Target, a DUF1540 domain-containing protein from Fusobacteriaceae (possibly one domain of it): MKMSQVLDCDAVNCIYNKDKKCHTLAVNIGDKEPLCDTFMTGASKGGFDDVIGGVGSCKVSECSFNKSYECMSTGVHMSIVGDHVDCKTYHKK

Starting binder, a nanobody (VHH): EVQLVESGGRLVRTGGSLRLSCAASGFIDSIDAMGWFRQAPGKEREVVAAINVKFGRSWHADFVKGRFTISRDNAKNTVYLQMNSLKPEDTAVYYCAAELSRGSVPSGSPNVYWGQGTQVTVSS

Structure prediction before any mutation:
């Protein structure tokens, strides 16, 4: 089964972000907002230059795309809000 | 700290099958995801497949779709790459990689660990 991909992310200060793409293997989305729990800032970039990450898990049971911690959307958009990164594809049931 | 040891690479004929293993040890509770990469001589390293450790969700690069399958044995902290319908173009050193969660990584430390690689050679 193919993970729902992170189509873009505007958190350019994240170590995984290059050209508004997420270069982690998989992101984890937590409670509230909903939050990207994988978001990390630092002095140098990390992750994998040749990978575009997908949603590995999502705890937000209120989202209509969530089925048993799995994102069923065709892709997600992530955006920085203050000092957090949120899933903007979230759709309340 | 995490150590990754790949095994299973060898010489096979075109059309053959091979299963690679990657055993993880050390602070394995910090691993969020694992993946297989490969690098042929004179070429850039490329991702082959990845798997989310906690929920077992996976994806595969388009160039191996339908031929290779990543899987994980949670009890043994081992990921596998089943390779079928092998082609000479699949000849490469295959590397296992692990990506650690931020909360388990000391400040300034890398959050990605690599194995030493295992050679796969596909003869025509």
């Amino acid at each position: 089964m193919k993970m729902s991909q992170v189509l873009d992310c505007d958190a350019v200060n994240c170590i995984y972000n290059k050209d508004k793409k997420c270069h982690t293997l998989a992101v984890n989305i937590g409670d509230k907002e909903p939050l990207c729990d994988t978001f990390m800032t630092g002095a140098s970039k990390g992750g994998f230059d040749d990978v575009i990450g997908g949603v590995g898990s999502c705890k937000v049971s209120e989202c209509s795309f969530n089925k048993s911690y799995e994102c069923m959307s065709t892709g997600v958009h992530m955006s920085i809000v203050g000092d957090h990164v949120d899933c903007k594809t979230y759709h309340k049931k | 700290e995490v150590q990754l040891v790949e095994s299973g690479g060898r010489l096979v004929r075109t059309g053959g099958s091979l299963r690679l293993s990657c055993a993880a040890s050390g602070f394995i509770d910090s691993i969020d995801a694992m993946g297989w990469f490969r690098q042929a001589p004179g070429k850039e390293r490329e991702v082959v497949a990845a798997i989310n450790v906690k929920f077992g969700r996976s994806w595969h690069a388009d160039f191996v779709k339908g031929r290779f399958t990543i899987s994980r044995d949670n009890a043994k902290n081992t990921v596998y790459l089943q390779m079928n319908s092998l082609k000479p173009e699949d000849t490469a050193v295959y590397y296992c990689a692990a990506e650690l969660s931020r909360g388990s990584v000391p400040s300034g430390s890398p959050n990605v660990y690599w194995g030493q690689g295992t050679q796969v050679t596909v003869s025509s």

All structures and outcomes here were computed, and none was measured in an assay. Residues are numbered sequentially along each chain, not by an antibody scheme.

The site lay on target loops, around the hydrophobic side chains of L25 and F48. Binder A33, F37 and A50 lay against L25, while binder F37, A97, V112 and W114 gathered around F48. In CDR3, binder E99 touched both and hydrogen-bonded to target T24 and the L25 backbone. In CDR2, binder F55 rested on target S57 and Y69, and binder R57 formed a salt bridge with target E70. All replacements were made in the binder, each variant being built on the running best and compared with it.

## Variant 1: E99Q and R102K

The CDR3 replacements E99Q and R102K were predicted to stabilize the complex. Q99 gave up the hydrogen bond to target T24, but bonded to the backbone of both L25 and A26 and reached Y16. Position 102 shifted from target M40 to D37, and binder N52 and W59 gained hydrogen bonds to target N28 and the L25 backbone, respectively. A neutral amide, able to donate and accept hydrogen bonds, plausibly suited this partly hydrophobic spot better than a carboxylate, although neither replacement was tested alone. Both were carried forward.

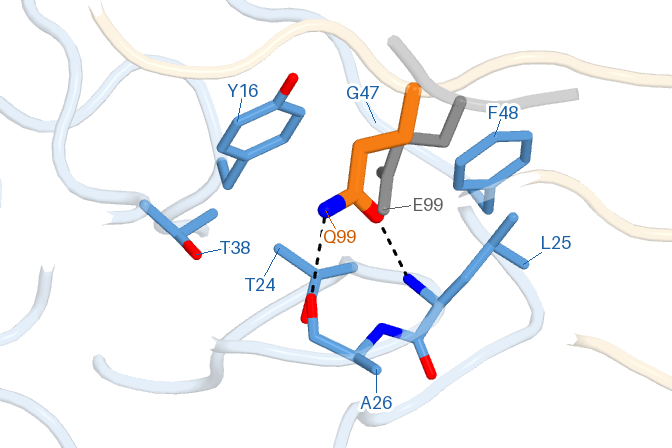
E99Q near target T24, L25, A26 and F48, with the old side chain in gray, the new one in orange and target residues in blue. These views use one predicted model apiece and draw its polar contacts as dashes; a bond that most other predictions lack is treated as absent in the text.

## Variant 2: S107Y

S107Y, in CDR3, left predicted binding about the same. Neither serine nor tyrosine made a lasting contact with the target, so the ring apparently found little to engage. It was not kept.

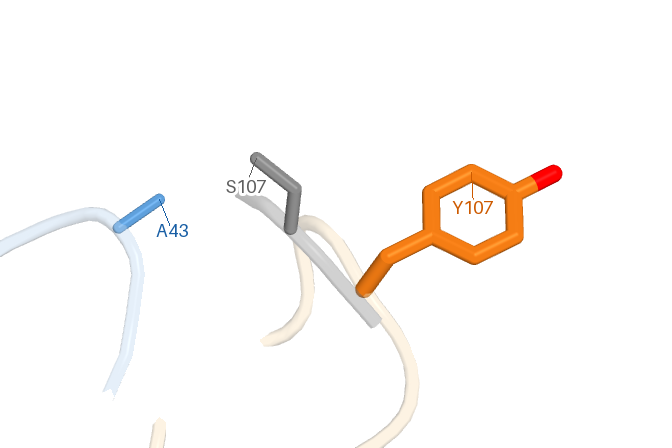
S107Y, shown with target A43.

## Variant 3: W59P and Q99W

Combining W59P in CDR2 with Q99W in CDR3 was predicted to impair binding severely. No reliable pose emerged, so the new contacts were unknown. W59 had lain against target M3 and V51, and both original residues had hydrogen-bonded to the target backbone. Proline lacks a hydrogen-bond donor, and tryptophan may have been too large for position 99, but either could have been responsible. Both were discarded.

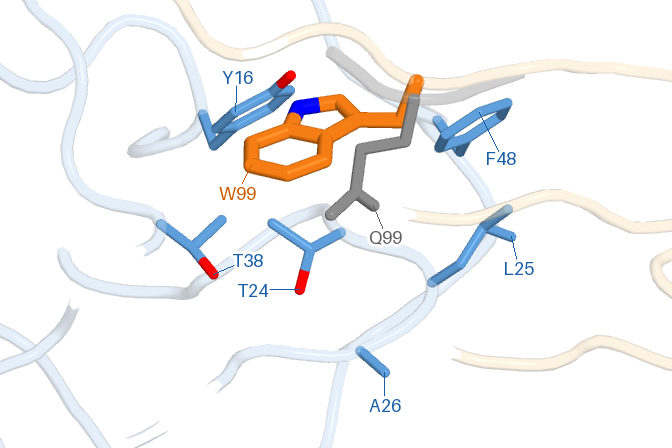
Q99W laid onto the earlier design's pose, among target Y16, T24, L25, A26 and F48.

## Variant 4: W59Y

With W59Y alone, the modelled interface neither improved nor deteriorated. Tyrosine retained the contact with target M3 but lost V51 and the bond to the L25 backbone. A smaller aromatic ring thus seemed adequate in this setting. The running best kept W59.

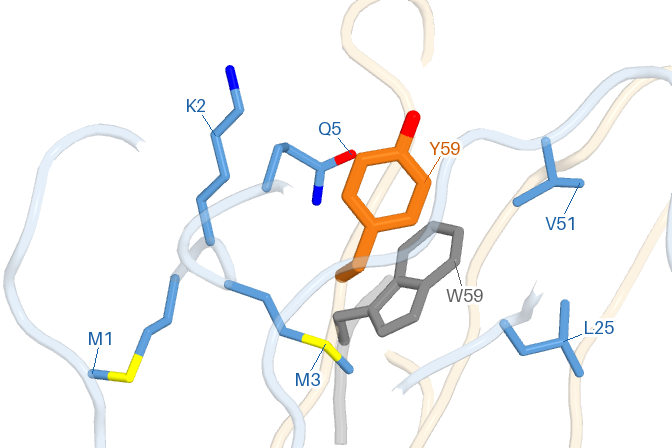
W59Y beside target M3, L25 and V51.

## Variant 5: S58F and S101D

S58F in CDR2 and S101D in CDR3 made no appreciable difference to predicted binding. F58 settled against target M1, which serine had only grazed, while D101 lost faint contacts with target D37 and M40. These changes may have been minor or may have cancelled, and neither was retained.

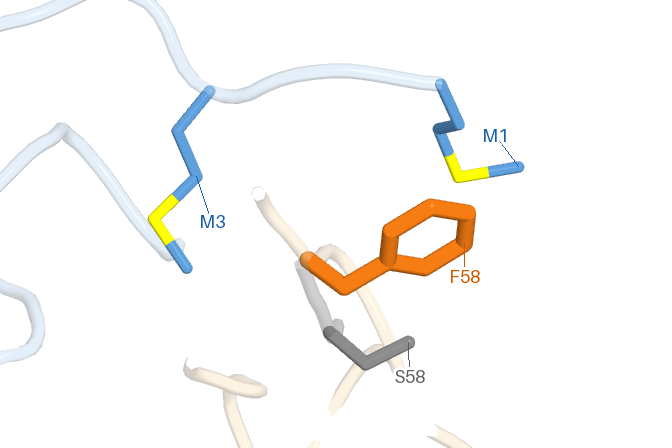
S58F with target M1 and M3.

## Variant 6: G103Y

The modelled interface improved with G103Y in CDR3. Glycine had made no persistent contact, whereas tyrosine lay against target D37 and hydrogen-bonded to it. Binder K102 also gained a bond to the D37 backbone, and binder N111 replaced L100 as a hydrogen-bond partner of target Y16. Tyrosine offers both a broad ring and a polar hydroxyl, which probably helped anchor the loop at this acidic residue. G103Y joined the running best.

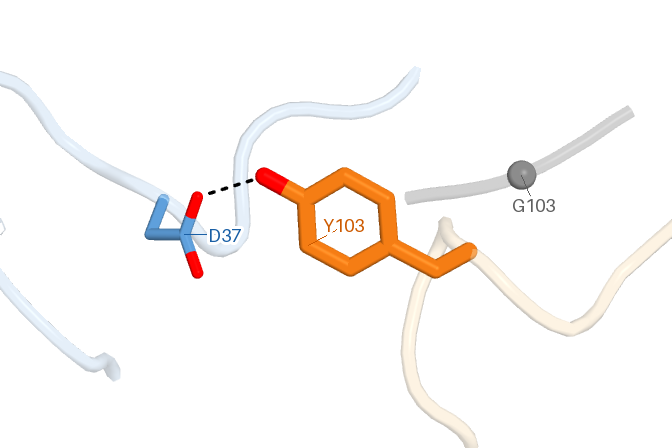
G103Y beside target D37.

## Variant 7: A50L

A50L, in CDR2, was predicted to destabilize the complex. Leucine touched target L25 just as alanine had, gaining no new partner, and binder R57 lost a hydrogen bond to the backbone of target S68. The extra bulk may have nudged CDR2 out of position where a methyl group already sufficed. A50 stayed.

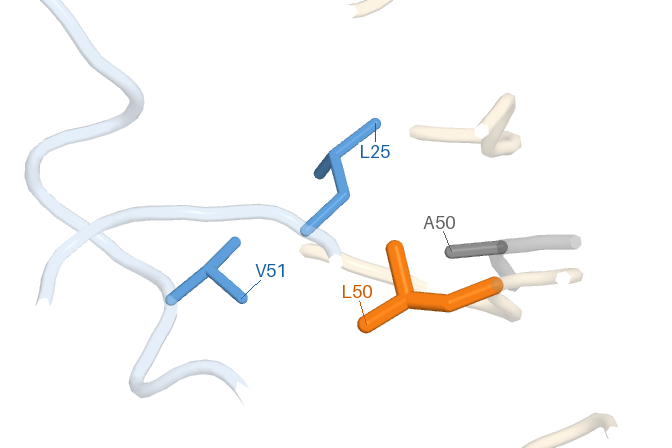
A50L with target L25 and V51.

## Variant 8: S58R and A97L

With S58R in CDR2 and A97L in CDR3, the modelled interface deteriorated sharply, and the binder could not be placed with confidence. S58 had only brushed target M1, whereas A97 had sat directly against F48. Crowding of that ring was a plausible cause, though an effect of the arginine could not be excluded. The pair was dropped.

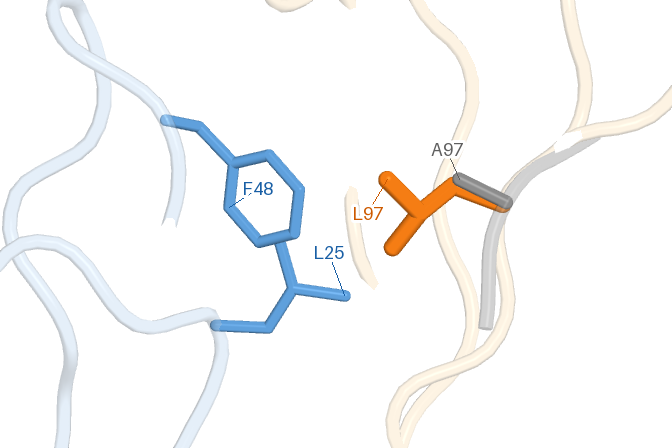
A97L with target L25 and F48.

## Variant 9: D29S and N52A

Predicted binding held steady with D29S in CDR1 and N52A in CDR2. Position 29 had no regular target partner before or after. A52 still touched target G56 but could not hydrogen-bond to N28, suggesting that the asparagine's bond had contributed little. The running best was unchanged.

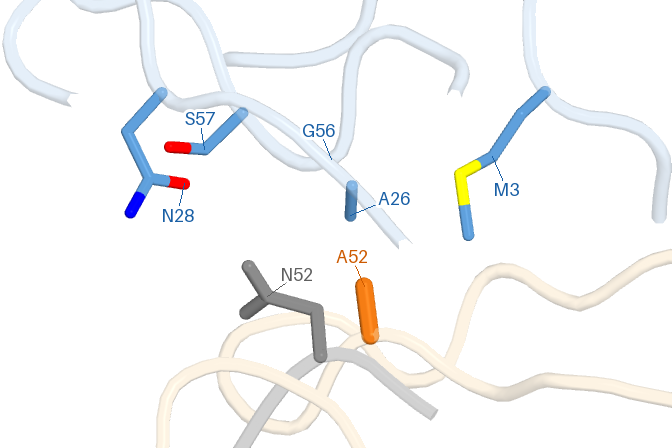
N52A near target A26, N28 and G56.

## Variant 10: A33V and Q99E

A33V in CDR1, together with the reversion Q99E, was predicted to destabilize the complex greatly. V33 still met target L25, but E99 kept only its contact with target T24, losing L25, F48 and both backbone bonds. Binder A50 also parted from L25. Glutamate had reached L25 and F48 in the starting design, so its charge seemed an incomplete explanation, and the branched valine may have added crowding. Neither replacement was kept.

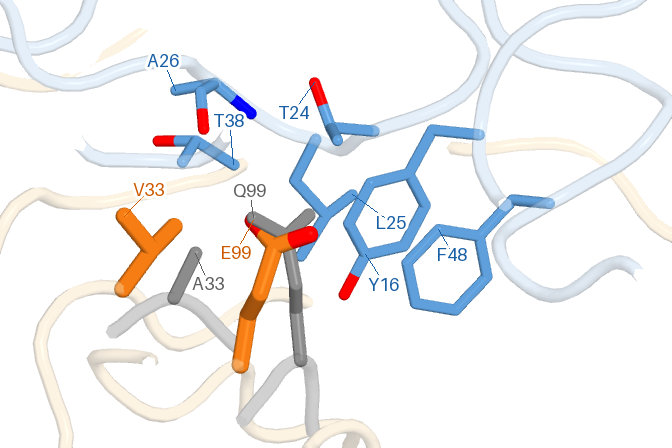
Q99E and A33V around target T24, L25, A26 and F48.

## Variant 11: R57K and V112D

R57K in CDR2 and V112D in CDR3 were predicted to impair binding. Lysine preserved the salt bridge to target E70 and touched M3, but lost the bond to the S68 backbone. D112 stayed against target F48 while losing G47. A carboxylate is costly to strip of water beside a nonpolar ring, which may have contributed. The variant was set aside.

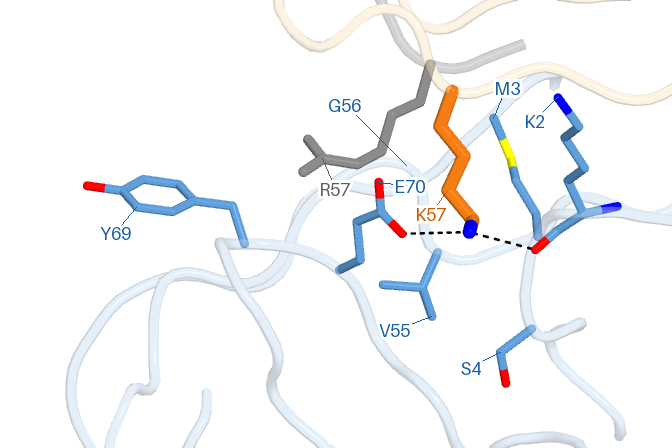
R57K near target M3, Y69 and E70.

## Variant 12: R57K and W59Y

When R57K was paired with W59Y, the modelled interface deteriorated. K57 again held target E70 without bonding to S68. Y59 merely grazed target K2, giving up tryptophan's contacts with M3, V51 and the L25 backbone. Since W59Y alone had been tolerated in an earlier background, shortening two neighbouring CDR2 side chains may have removed support that either could otherwise supply. R57 and W59 remained.

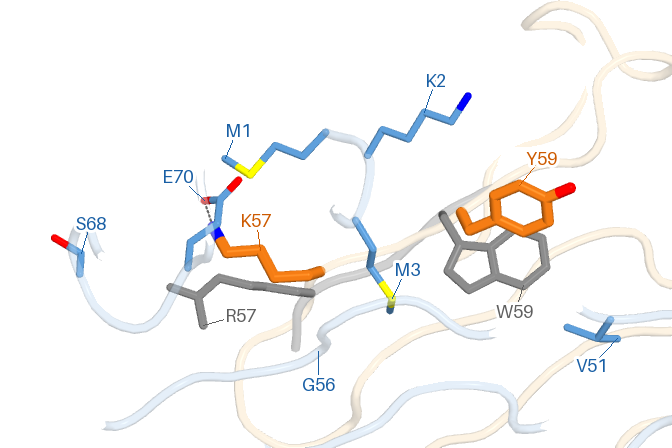
R57K and W59Y with target K2, M3, V51, S68 and E70.

## Variant 13: G35L and V112L

G35L in CDR1 and V112L in CDR3 were predicted to impair binding heavily, leaving no dependable model of the complex. G35 had been in marginal contact with target L25, and V112 had rested on target G47 and F48. Both replacements added volume at the hydrophobic centre and may have overfilled it, though their effects could not be separated. Both were rejected.

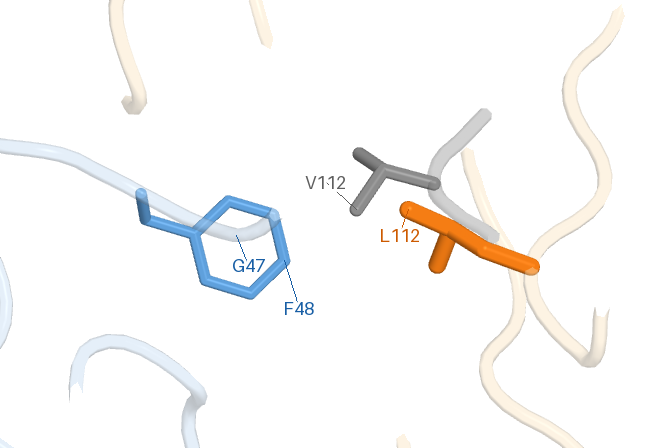
V112L beside target G47 and F48.

## Variant 14: F55I and R57K

The CDR2 pair F55I and R57K left the predicted stability of the complex essentially unchanged. Isoleucine maintained the contacts with target S57 and Y69 and added G56, so an aromatic ring seemed unnecessary. Lysine retained the salt bridge to target E70. Its tolerance here suggested that R57K alone did not account for variants 11 and 12, unless I55 was compensating for it. Neither replacement was adopted.

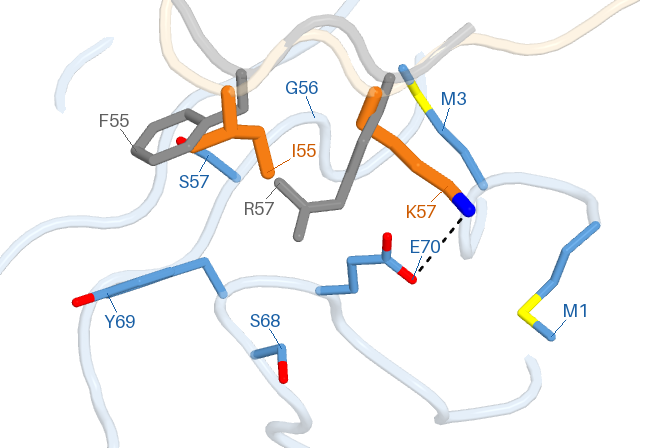
R57K and F55I near target M3, G56, S57, Y69 and E70.

## Variant 15: Q99M and Y103H

Together, Q99M and Y103H in CDR3 were predicted to destabilize the complex. Methionine touched target Y16, T24 and F48 but could not reproduce glutamine's bonds to the L25 and A26 backbone. H103 lost its hold on target D37. The removal of polar anchors at two places probably explained the result, in unknown proportions. Q99 and Y103 were retained.

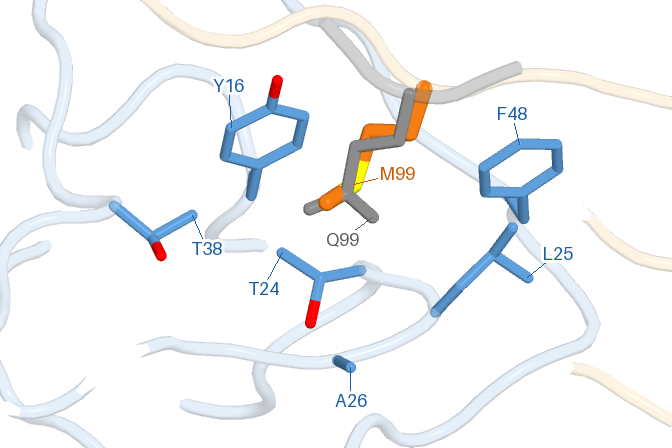
Q99M among target Y16, T24, L25, A26 and F48.

## Variant 16: N52H

N52H, in CDR2, was predicted to improve binding. Like asparagine, histidine hydrogen-bonded to target N28 and lay against G56, so its own contacts did not explain the gain. Elsewhere, binder D32 acquired a bond to N28 and binder R57 reached target M3, while Q99 packed less closely on target L25. The imidazole may have seated the neighbouring loops more favorably. N52H was carried forward.

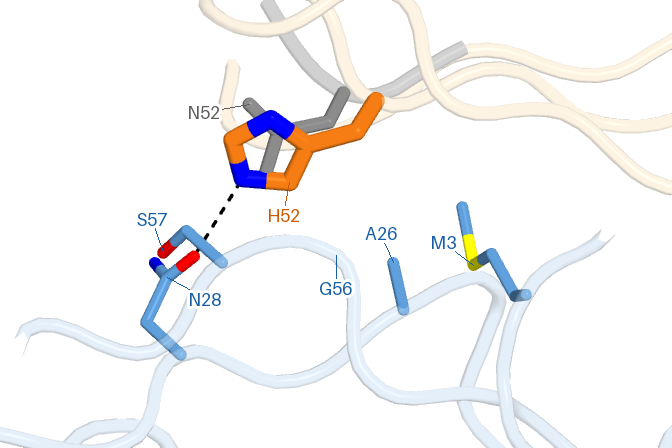
N52H near target M3, N28 and G56.

## Variant 17: H52L and A97F

The modelled interface deteriorated drastically with H52L in CDR2 and A97F in CDR3, and the binding orientation became uncertain. Leucine could not supply histidine's bond to target N28, and phenylalanine put a large ring where a methyl group had met target F48. As in variant 8, crowding at position 97 was plausible but not isolated. The pair was discarded.

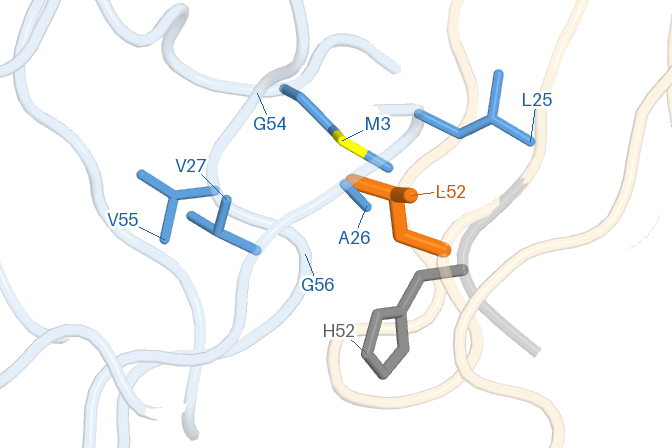
H52L laid onto the earlier design's pose, near target L25, A26, V27 and G56.

## Variant 18: R57Y and K102L

R57Y in CDR2 with K102L in CDR3 was predicted to destabilize the complex strongly. Y57 touched target M1, M3 and E70 but formed no salt bridge. L102 stayed on target M40 but lacked lysine's bonds to the backbone of D37 and F39. Binder A50 and W59 also lost their interactions with target L25. The added nonpolar contact apparently could not make up for two positively charged groups and their bonds. Neither replacement was kept.

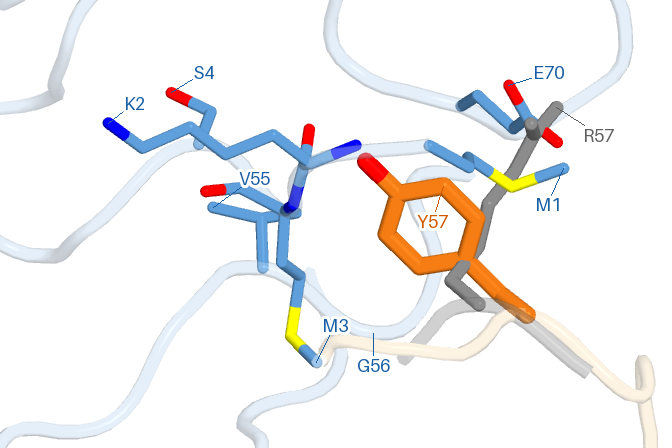
R57Y with target M1, M3 and E70.

## Variant 19: H52L

On its own, H52L was predicted to impair binding. Leucine lay against target A26 and G56 but lost the bond to N28. Binder R57 gained bonds to the backbone of target V55 and G56, while binder K102 lost one to D37. Because alanine had earlier replaced asparagine without evident cost, histidine's particular fit probably mattered more than the N28 bond alone. The decline was smaller than in variant 17, implicating A97F in that larger loss. H52 stayed.

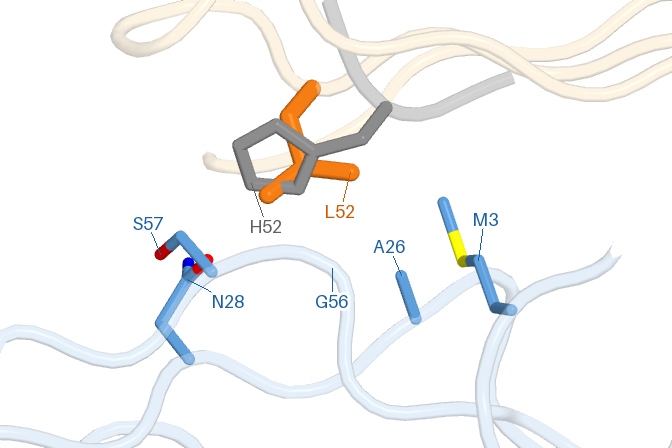
H52L near target A26, N28 and G56.

## The resulting design

Variant 16 was the best overall. It carried N52H, E99Q, R102K and G103Y, had a confidently modelled interface, and was predicted to bind far better than the starting design.

Final sequence: EVQLVESGGRLVRTGGSLRLSCAASGFIDSIDAMGWFRQAPGKEREVVAAIHVKFGRSWHADFVKGRFTISRDNAKNTVYLQMNSLKPEDTAVYYCAAQLSKYSVPSGSPNVYWGQGTQVTVSS

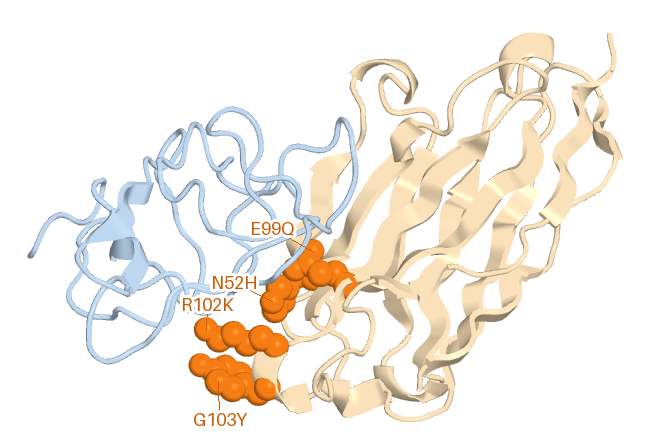
The whole final complex, with the target in pale blue, the binder in pale orange and side chains that differ from the start as orange spheres.

The predictions favored a close hydrophobic fit around target L25 and F48, provided by aromatic F37 and W114, compact V112, and small residues at binder positions 33, 35, 50 and 97. Around that centre they favored well-placed polar groups: glutamine at 99 for the target's L25 and A26 backbone, histidine at 52 by N28, lysine at 102 for the D37 and F39 backbone, and tyrosine at 103 on D37. In CDR2, they also supported a positive charge at 57 facing target E70, an aromatic residue at 59 and a hydrophobic one at 55.

The main thing to avoid was extra bulk at the centre. Every variant that enlarged one of its small residues was predicted to impair binding, with the clearest evidence at binder positions 50 and 97. On the less direct evidence of paired replacements, the predictions also disfavored acidic side chains at 99 or 112, removal of the positive charges at 57 and 102, and shortening 57 and 59 together.